# Minibinder design against a divalent cation tolerance protein

The target was a divalent cation tolerance protein from Hyphomicrobiales, or possibly one domain of it.

Target sequence: MADDTPVLVYSTFPDTASARAAAGVLVRERLAACVNMIPGMKSVYVWKGNVEENTEIVFIAKTMQTRSDAVMATIRKYHPYDEPALIVLPTAGGAQSFCDWIEEQVAG

Its site combined a helical face, adjoining loops rich in proline and acidic residues, and strands bearing aromatic side chains. The binder was a 68-residue miniprotein that met this surface with its strands and loops.

Starting binder: GDIVIDRDGDKPYALFIVRSANRSRGGSIIIEVDEELTDEEVEAFVRENYDRFKRVAKENPGAIIKVN

Computed backbone of the complex, before any changes:
């Protein structure tokens, strides 16, 4: 029975420079096992009363629940938005060997 | 813009960040830096080129600038 579980930390980035910098730090510092960066995402939102569109990068860090606060703090450091999307997604389960791998990568 | 200097990877670089209150209008660029420069020298170089780098970050976010 584990007190810690795998989670996904979801964010979005405006560009590859900041996204790659954040991802590199997360992996090198063992805060995330890996980061998926998916370009070409179209966002639609309201800003100051207007519907706006932009193209962004979906950013998903695979980590453990106990690391998620540190992951979010690191993402904020590299993030060009004042209020970036930062959401921790719990997992209902996963392939055991893959979940074990995540835990091993962030064990410090 | 904010500057984050990272020397732990394959090559040192400065991440130049143009922050925005609008969650989708910020941007950044990477400036590859000579490993012999101190953090203070890198910061001075970025400050000397601030308007140029800000323009590049807005017009071509994600660009990598190589200092020759």
């Amino acid at each position: 029975m584990a007190d810690d579980t795998p989670v996904l930390v979801y964010s979005t980035f405006p560009d590859t420079a900041s996204a790659r910098a954040a991802a590199g730090v997360l992996v090198r510092e063992r805060l995330a096992a890996c980061v998926n960066m998916i370009p070409g995402m179209k966002s639609v939102y309201v800003w100051k009363g207007n519907v706006e569109e932009n193209t962004e990068i979906v950013f998903i860090a695979k980590t453990m629940q106990t690391r998620s606060d540190a992951v979010m703090a690191t993402i904020r450091k590299y993030h060009p938005y004042d209020e970036p999307a930062l959401i921790v997604l719990p997992t209902a389960g996963g392939a055991q060997s893959f979940c074990d791998w995540i835990e091993e990568q962030v064990a410090g | 813009g904010d500057i984050v200097i990272d020397r732990d990877g394959d090559k040192p670089y400065a991440l130049f960040i143009v922050r925005s209150a609008n969650r989708s209008r910020g941007g950044s660029i990477i400036i590859e830096v000579d490993e012999e420069l101190t953090d203070e020298e890198v910061e001075a170089f970025v400050r000397e080129n601030y308007d140029r780098f800000k323009r590049v970050a807005k017009e071509n976010p994600g660009a990598i600038i190589k200092v020759n």

All structures and binding effects here were computed, so experiments might show something different. Each candidate was compared with the parent, the best design up to that point.

## 1. Asp8→Trp + Glu36→Ser

In the binder's first strand, Asp8 only grazed target Arg28, while loop residue Glu36 had no lasting target contact. Predicted affinity improved after these mutations, and the candidate became the parent.

Trp8 lay against target Arg20 and Gly24, and Ser36 stayed off the interface. Binder Asp6, Arg7 and Arg23 gained hydrogen bonds to target Tyr78, Arg28 and Thr12, respectively. A glycine leaves room on a helix for a broad ring, making Trp8 the likelier contributor, though it was not tested alone.

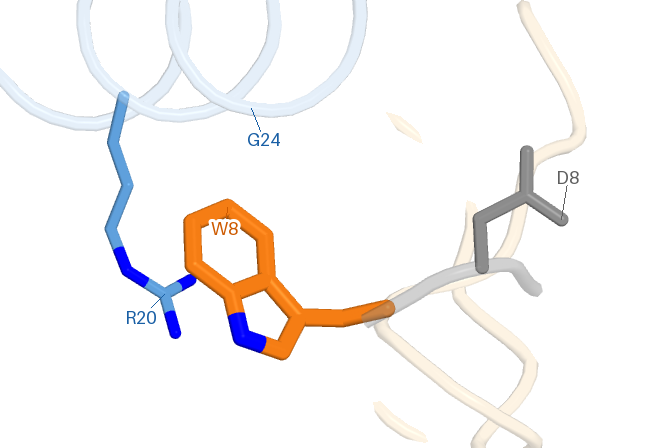
Asp8→Trp near target Arg20 and Gly24, with the old side chain gray, the new one orange and target residues blue. These views use one predicted model apiece and draw its polar contacts as dashes; a bond that most other predictions lack is treated as absent in the text.

## 2. Trp8→Gln + Pro61→Asn

Binder Trp8 covered target Arg20 and Gly24, and Pro61, in a loop, rested on target Asp15. According to the prediction, these mutations made the binder much worse at holding the target, and the parent stayed.

The complex could not be modelled reliably. Losing the ring's broad surface or the proline's rigidity could have been responsible.

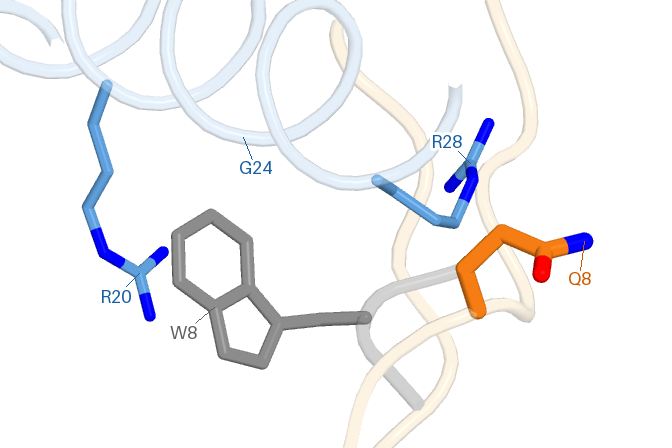
Trp8→Gln overlaid on the parent's pose, with target Arg20, Gly24 and Arg28.

## 3. Ser20→Asp

Binder Ser20, in the loop after the second strand, formed backbone hydrogen bonds with target Pro80 and Asp82. The model suggested that this mutation left affinity far higher than before, and it was carried forward.

Asp20 itself only brushed target Asp82. Binder Arg19 gave up a hydrogen bond to the backbone of target Lys77 and gained bonds to those of Pro80 and Tyr81. Binder Asp6 settled against target Tyr78 as Ile17 left it, and binder Ala21 lost its bond to Asp82. An acid beside another acid is not an obvious gain, so the benefit may have come from reshaping the loop and repositioning Arg19.

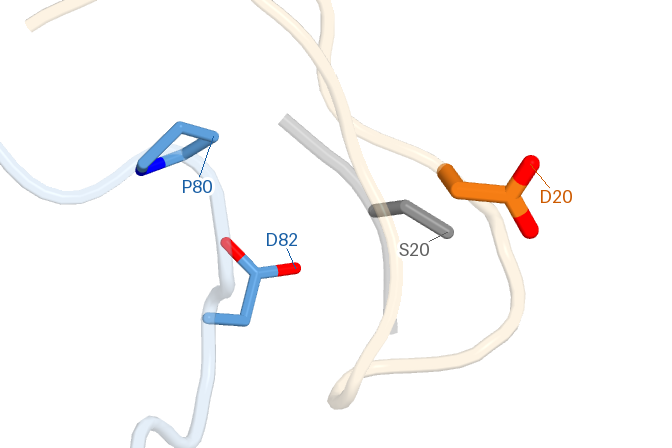
Ser20→Asp with target Pro80 and Asp82.

## 4. Arg25→Tyr + Pro61→Leu

Binder loop residue Arg25 formed a salt bridge with target Glu52 and hydrogen bonds to Tyr45 and the Glu53 backbone. Pro61 now only skimmed target Asp15. Here the mutations sharply lowered predicted binding and were discarded.

Tyr25 found no stable partner, and Leu61 remained marginal. Binder Asn22 lost its packing against target Trp47, and Arg23 lost contacts with target Asp82. Removing a charge suited to this acidic region plausibly loosened the loop, although Leu61 may have contributed.

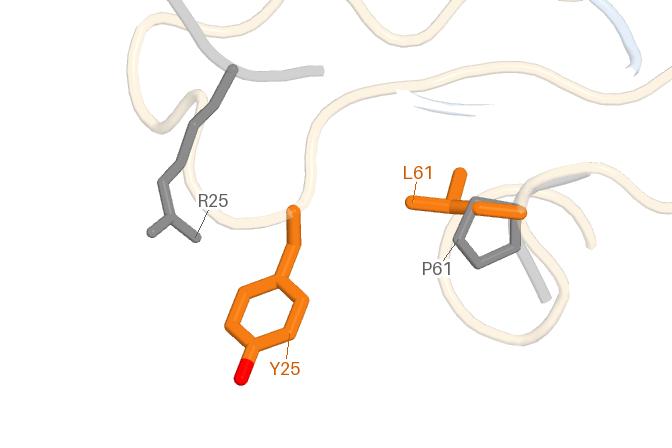
Close-up of the binder mutations Arg25→Tyr + Pro61→Leu.

## 5. Ser24→Phe + Gly27→Ala

Binder loop residue Ser24 made only glancing contact with target Tyr81 and Glu83, as did Gly27, in the third strand, with target Pro14, Asp15 and Pro80. Modelled affinity improved after the pair, which gave the new parent.

Phe24 nestled against target Tyr45, Trp47 and Glu83, while Ala27 stayed peripheral. Binder Asn22 gained a hydrogen bond to target Glu52, and Arg23 came to lie on Trp47. Aromatic packing was a reasonable explanation, but its share could not be separated from that of Ala27.

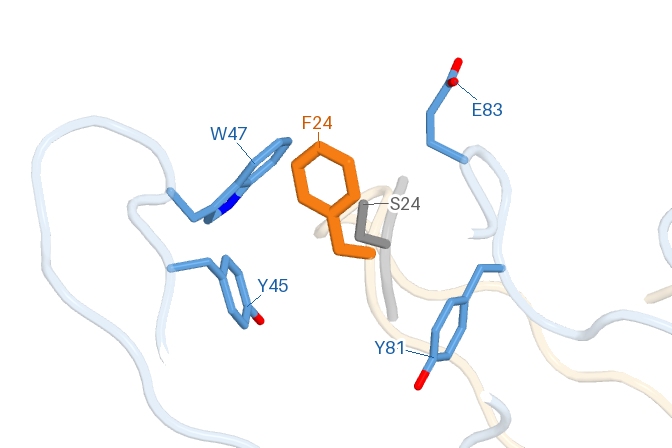
Ser24→Phe with target Tyr45, Trp47, Tyr81 and Glu83.

## 6. Asn22→Arg

In the same binder loop, Asn22 hydrogen-bonded to target Tyr45 and Glu52 and leaned on Trp47. The prediction was that the mutation made the binder far worse at holding the target, so Asn22 stayed.

Arg22 still touched Trp47 and formed a salt bridge with Glu52, but the Tyr45 bond disappeared, as did the packing of binder Arg23 on Trp47. A short amide apparently fitted this spot better than a long cation, despite the attractive charge pairing.

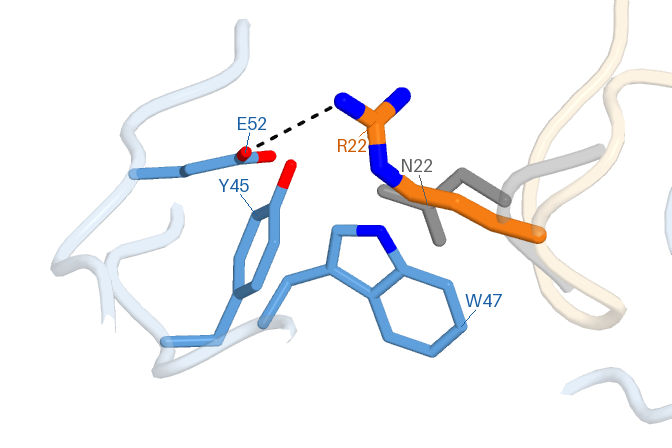
Asn22→Arg with target Tyr45, Trp47 and Glu52.

## 7. Gly26→Val + Ile64→Met

Binder Gly26, in the third strand, lightly touched target Pro14, Pro80 and Tyr81. Ile64, in the fourth, just reached target Arg20. The model put affinity far lower than before, and neither mutation was kept.

No trustworthy binding arrangement emerged. Position 26 may have needed glycine's small size or backbone freedom, though Met64 could also have disturbed the fold.

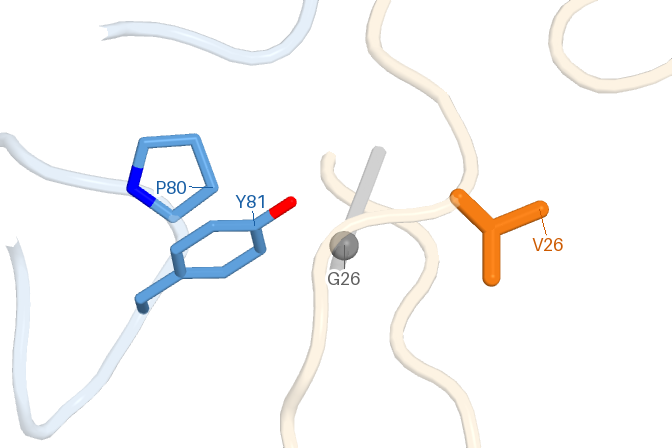
Gly26→Val with target Pro80 and Tyr81.

## 8. Phe24→Asn + Arg25→Trp

Binder Phe24 sat against target Tyr45, Trp47 and Glu83, while Arg25 bonded to target Tyr45, Glu52 and Glu53. Here the mutations lowered computed binding, leaving the parent in place.

Asn24 hydrogen-bonded to the backbone of target Asp82 and Glu83, and Trp25 lay against target Pro14, Asn54, Glu56 and Tyr81. Binder Arg23 took over the Glu52 salt bridge, but Asn22 lost contacts with Glu52 and Trp47. The rearranged loop seemingly failed to make up for the original aromatic and polar contacts.

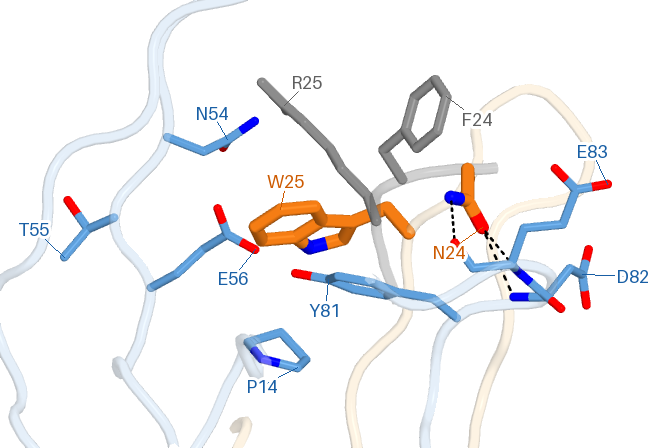
Phe24→Asn + Arg25→Trp with target Pro14, Asn54, Glu56, Tyr81, Asp82 and Glu83.

## 9. Arg19→Tyr + Arg25→Leu

Binder Arg19, in the second strand, hydrogen-bonded to the backbone of target His79, Pro80 and Tyr81 and formed a salt bridge with Asp82. Arg25 paired with target Glu52. Predicted affinity was greatly reduced after these mutations, and the candidate was dropped.

Its position on the target was uncertain. Neither replacement could reproduce arginine's charge and spread of hydrogen bond donors, which probably mattered on this acidic surface.

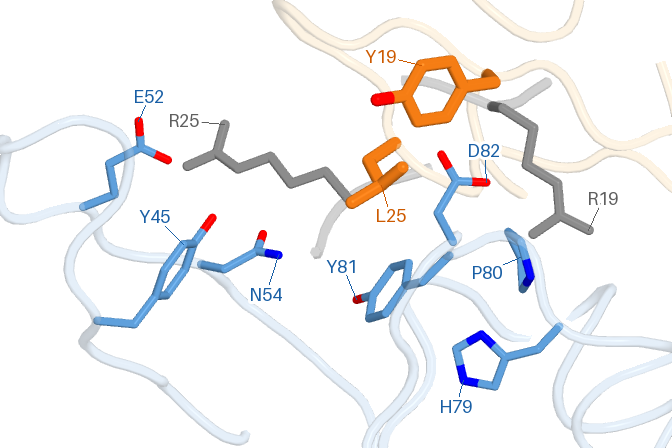
Arg19→Tyr + Arg25→Leu overlaid on the parent's pose, with target Tyr45, Glu52, His79, Pro80, Tyr81 and Asp82.

## 10. Asp6→Gln + Ile17→Val

Binder Asp6, in the first strand, formed a salt bridge with target Arg28 and both touched and hydrogen-bonded to Tyr78. Ile17, in the second, rested on target Pro80. According to the prediction, the pair left the binder much less able to hold the target, and the parent was retained.

The model gave no dependable complex. Glutamine lacks the charge for a salt bridge and valine has less reach than isoleucine, so either conservative-looking change might have mattered.

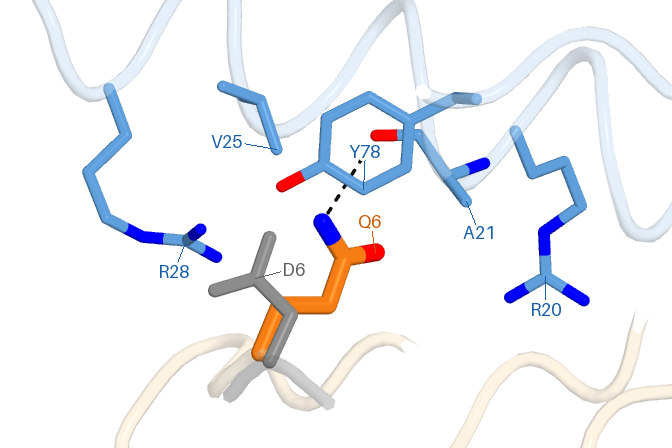
Asp6→Gln with target Arg20, Ala21, Val25, Arg28 and Tyr78.

## 11. Phe24→Trp

Binder Phe24 lay against target Tyr45, Trp47 and Glu83. The model suggested that the mutation left affinity lower than before, so phenylalanine was kept.

Trp24 touched the same residues, and binder Arg25 added contact with target Asn54. These contacts did not explain the decline, though the larger ring may have fitted less comfortably.

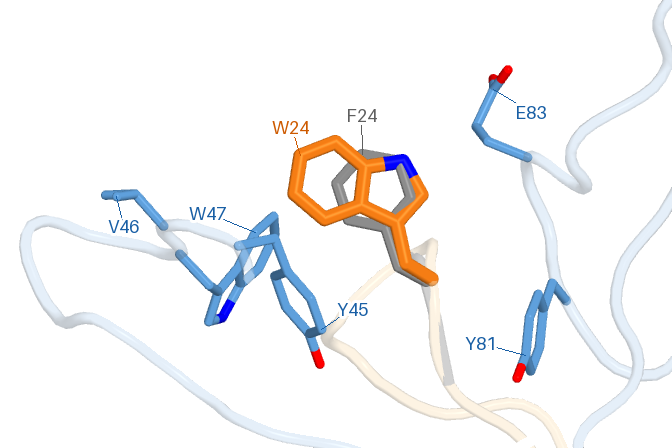
Phe24→Trp with target Tyr45, Val46, Trp47, Tyr81 and Glu83.

## 12. Leu15→Phe + Gly26→Asp

Binder Leu15, in the second strand, fitted among target Ala17, Ser18, Ala21 and Tyr78. Gly26 skirted target Pro14, Pro80 and Tyr81. Here the mutations lowered predicted binding substantially and were set aside.

The binder could not be placed with confidence. Phenylalanine may have crowded the helical face, or aspartate, like valine earlier, may have been too large at position 26.

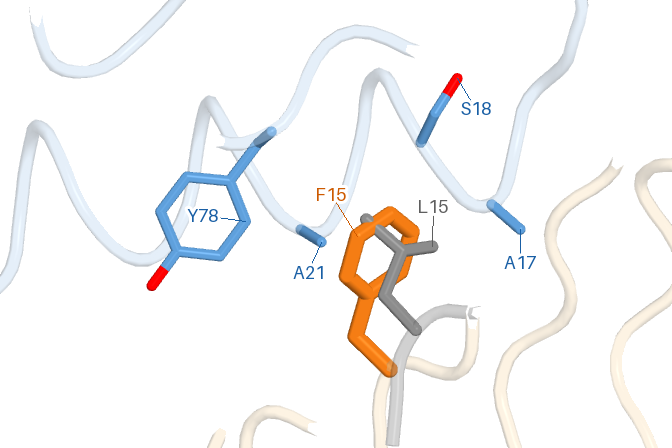
Leu15→Phe with target Ala17, Ser18, Ala21 and Tyr78.

## 13. Arg19→Glu + Phe24→Ile

Binder Arg19 engaged the target loop from His79 to Asp82, and Phe24 met target Tyr45, Trp47 and Glu83. Computed affinity fell steeply after these mutations, and the parent stood.

No reliable pose was found. Glu19 would be expected to repel Asp82 and could not donate arginine's hydrogen bonds, while Ile24 offered no flat ring for the target's aromatics.

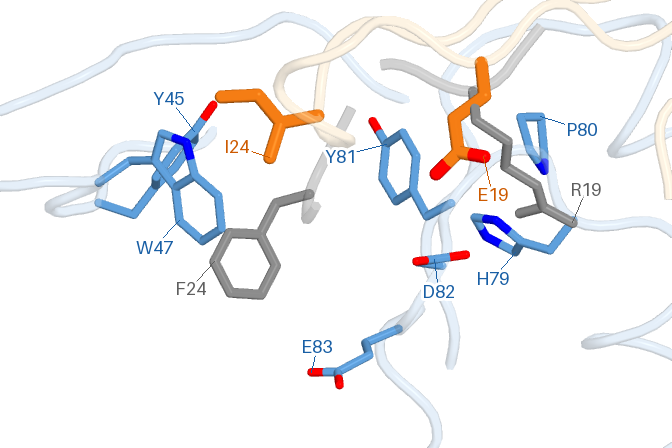
Arg19→Glu + Phe24→Ile with target Tyr45, Trp47 and His79 through Glu83.

## 14. Tyr13→Met + Val18→Ile

In the binder's second strand, Tyr13 covered target Ala21, and Val18 made faint contact with target Pro80. The binder was predicted to hold the target far less well with these mutations, and neither was adopted.

Met13 made no persistent contact and Ile18 stayed marginal, although binder Ile17 regained target Tyr78. Uncovering Ala21 may have cost useful burial, or the extra bulk at position 18 may have strained the binder.

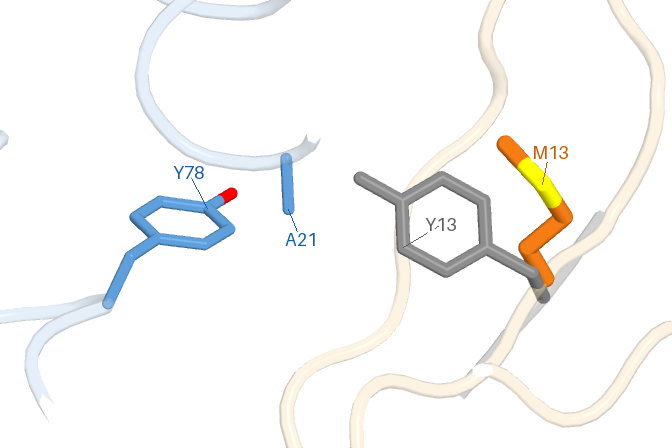
Tyr13→Met with target Ala21 and Tyr78.

## 15. Phe24→Thr + Gly62→Ala

Binder Phe24 contacted target Tyr45, Trp47 and Glu83, while loop residue Gly62 lay at the fringe of target Asp15, Thr16 and Ala17. The model indicated that the pair left affinity well below the parent's, so it went no further.

The bound arrangement was unresolved. Threonine probably covered too little of the aromatic patch, and alanine may have constrained the loop at position 62.

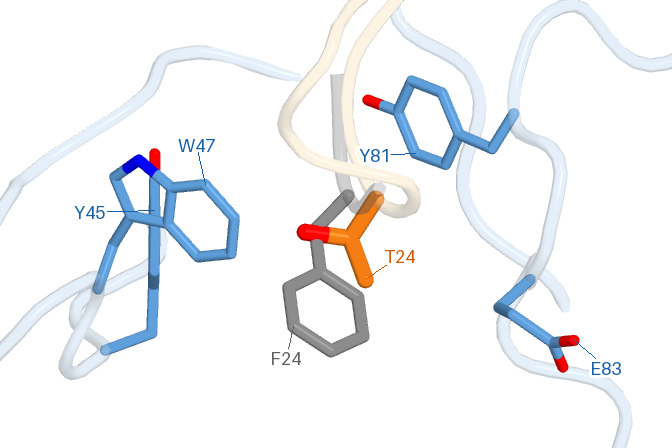
Phe24→Thr with target Tyr45, Trp47, Tyr81 and Glu83.

## 16. Asp6→Phe + Gly62→Val

Binder Asp6 linked target Arg28 and Tyr78, and Gly62 grazed target Asp15 through Ala17. Here the mutations cut modelled binding heavily, and the parent was unchanged.

The model reached no convincing complex. Phenylalanine could make neither the salt bridge nor the hydrogen bond of Asp6, and valine may have been awkward in place of a loop glycine.

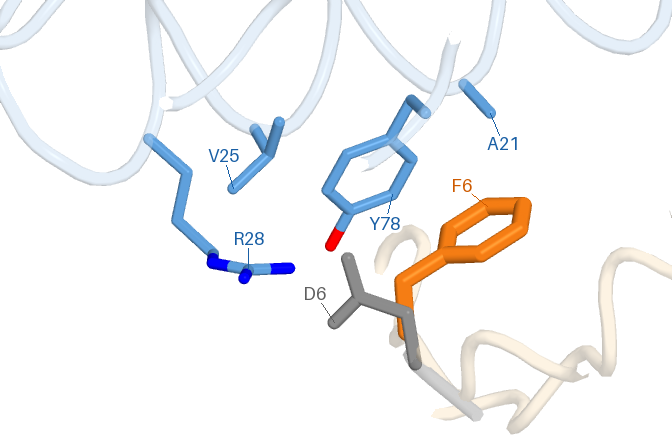
Asp6→Phe overlaid on the parent's pose, with target Ala21, Val25, Arg28 and Tyr78.

## 17. Ala27→Gly + Pro61→Glu

Binder Ala27 lightly touched target Asp15 and Pro80, and Pro61 also bordered Asp15. Predicted affinity was much reduced after these mutations, which were not carried forward.

The pose was again uncertain. Both changes would add backbone flexibility, and Glu61 would put a negative charge near Asp15. The paired result could not establish the value of Ala27 alone.

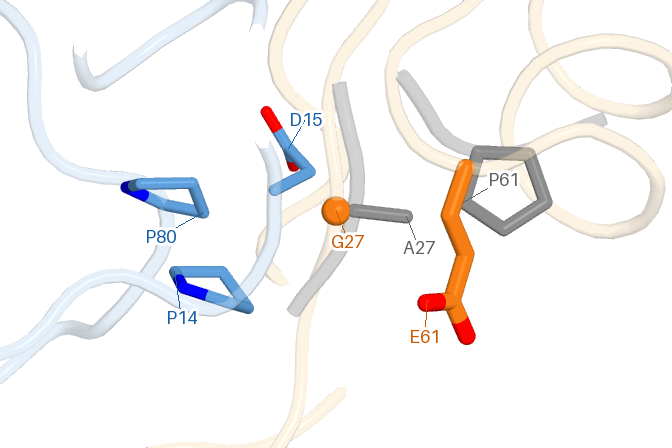
Ala27→Gly + Pro61→Glu with target Pro14, Asp15 and Pro80.

## The best design and what the target favored

Candidate 5 was the best overall, with a confidently modelled interface and far better predicted binding than the starting design. It carried Asp8→Trp + Ser20→Asp + Ser24→Phe + Gly27→Ala + Glu36→Ser.

Final binder: GDIVIDRWGDKPYALFIVRDANRFRGASIIIEVDESLTDEEVEAFVRENYDRFKRVAKENPGAIIKVN

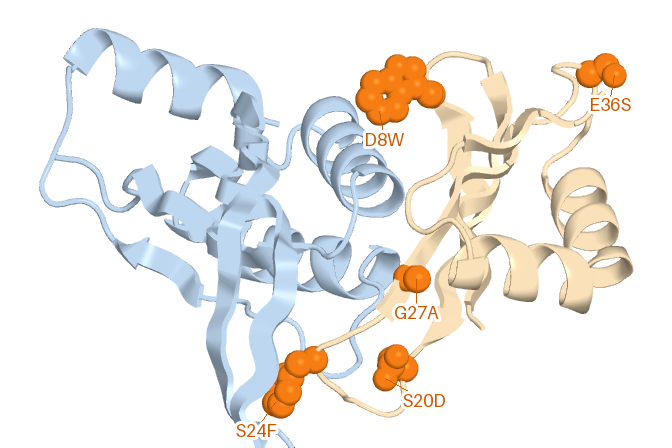
The final complex, with the target pale blue, the binder pale orange and side chains that differ from the start shown as orange spheres.

On the target's helical face, the predictions favored a broad ring at binder position 8 over Arg20 and Gly24, and an acid at position 6 between Arg28 and Tyr78. Binder Val4, Tyr13, Leu15, Ile17 and Ile30 supplied nonpolar packing, while Ser28 hydrogen-bonded to target Asp15 and Ser18.

Across the acidic loop and aromatic strands, they favored arginines at binder positions 19 and 25, facing target Asp82 and Glu52, with Arg23 bonding to the target backbone. They also preferred aspartate at 20, a short amide at 22 and phenylalanine at 24 against target Tyr45 and Trp47. Only the preferences for Asp20 over serine, Asn22 over arginine and Phe24 over tryptophan rested on single mutations.

The predictions argued against removing the charges of binder Asp6, Arg19 or Arg25, and against replacing Phe24 with a nonaromatic residue. They also favored leaving binder Gly26, Pro61 and Gly62 alone despite their slight contacts, although all these cautions came from paired mutations.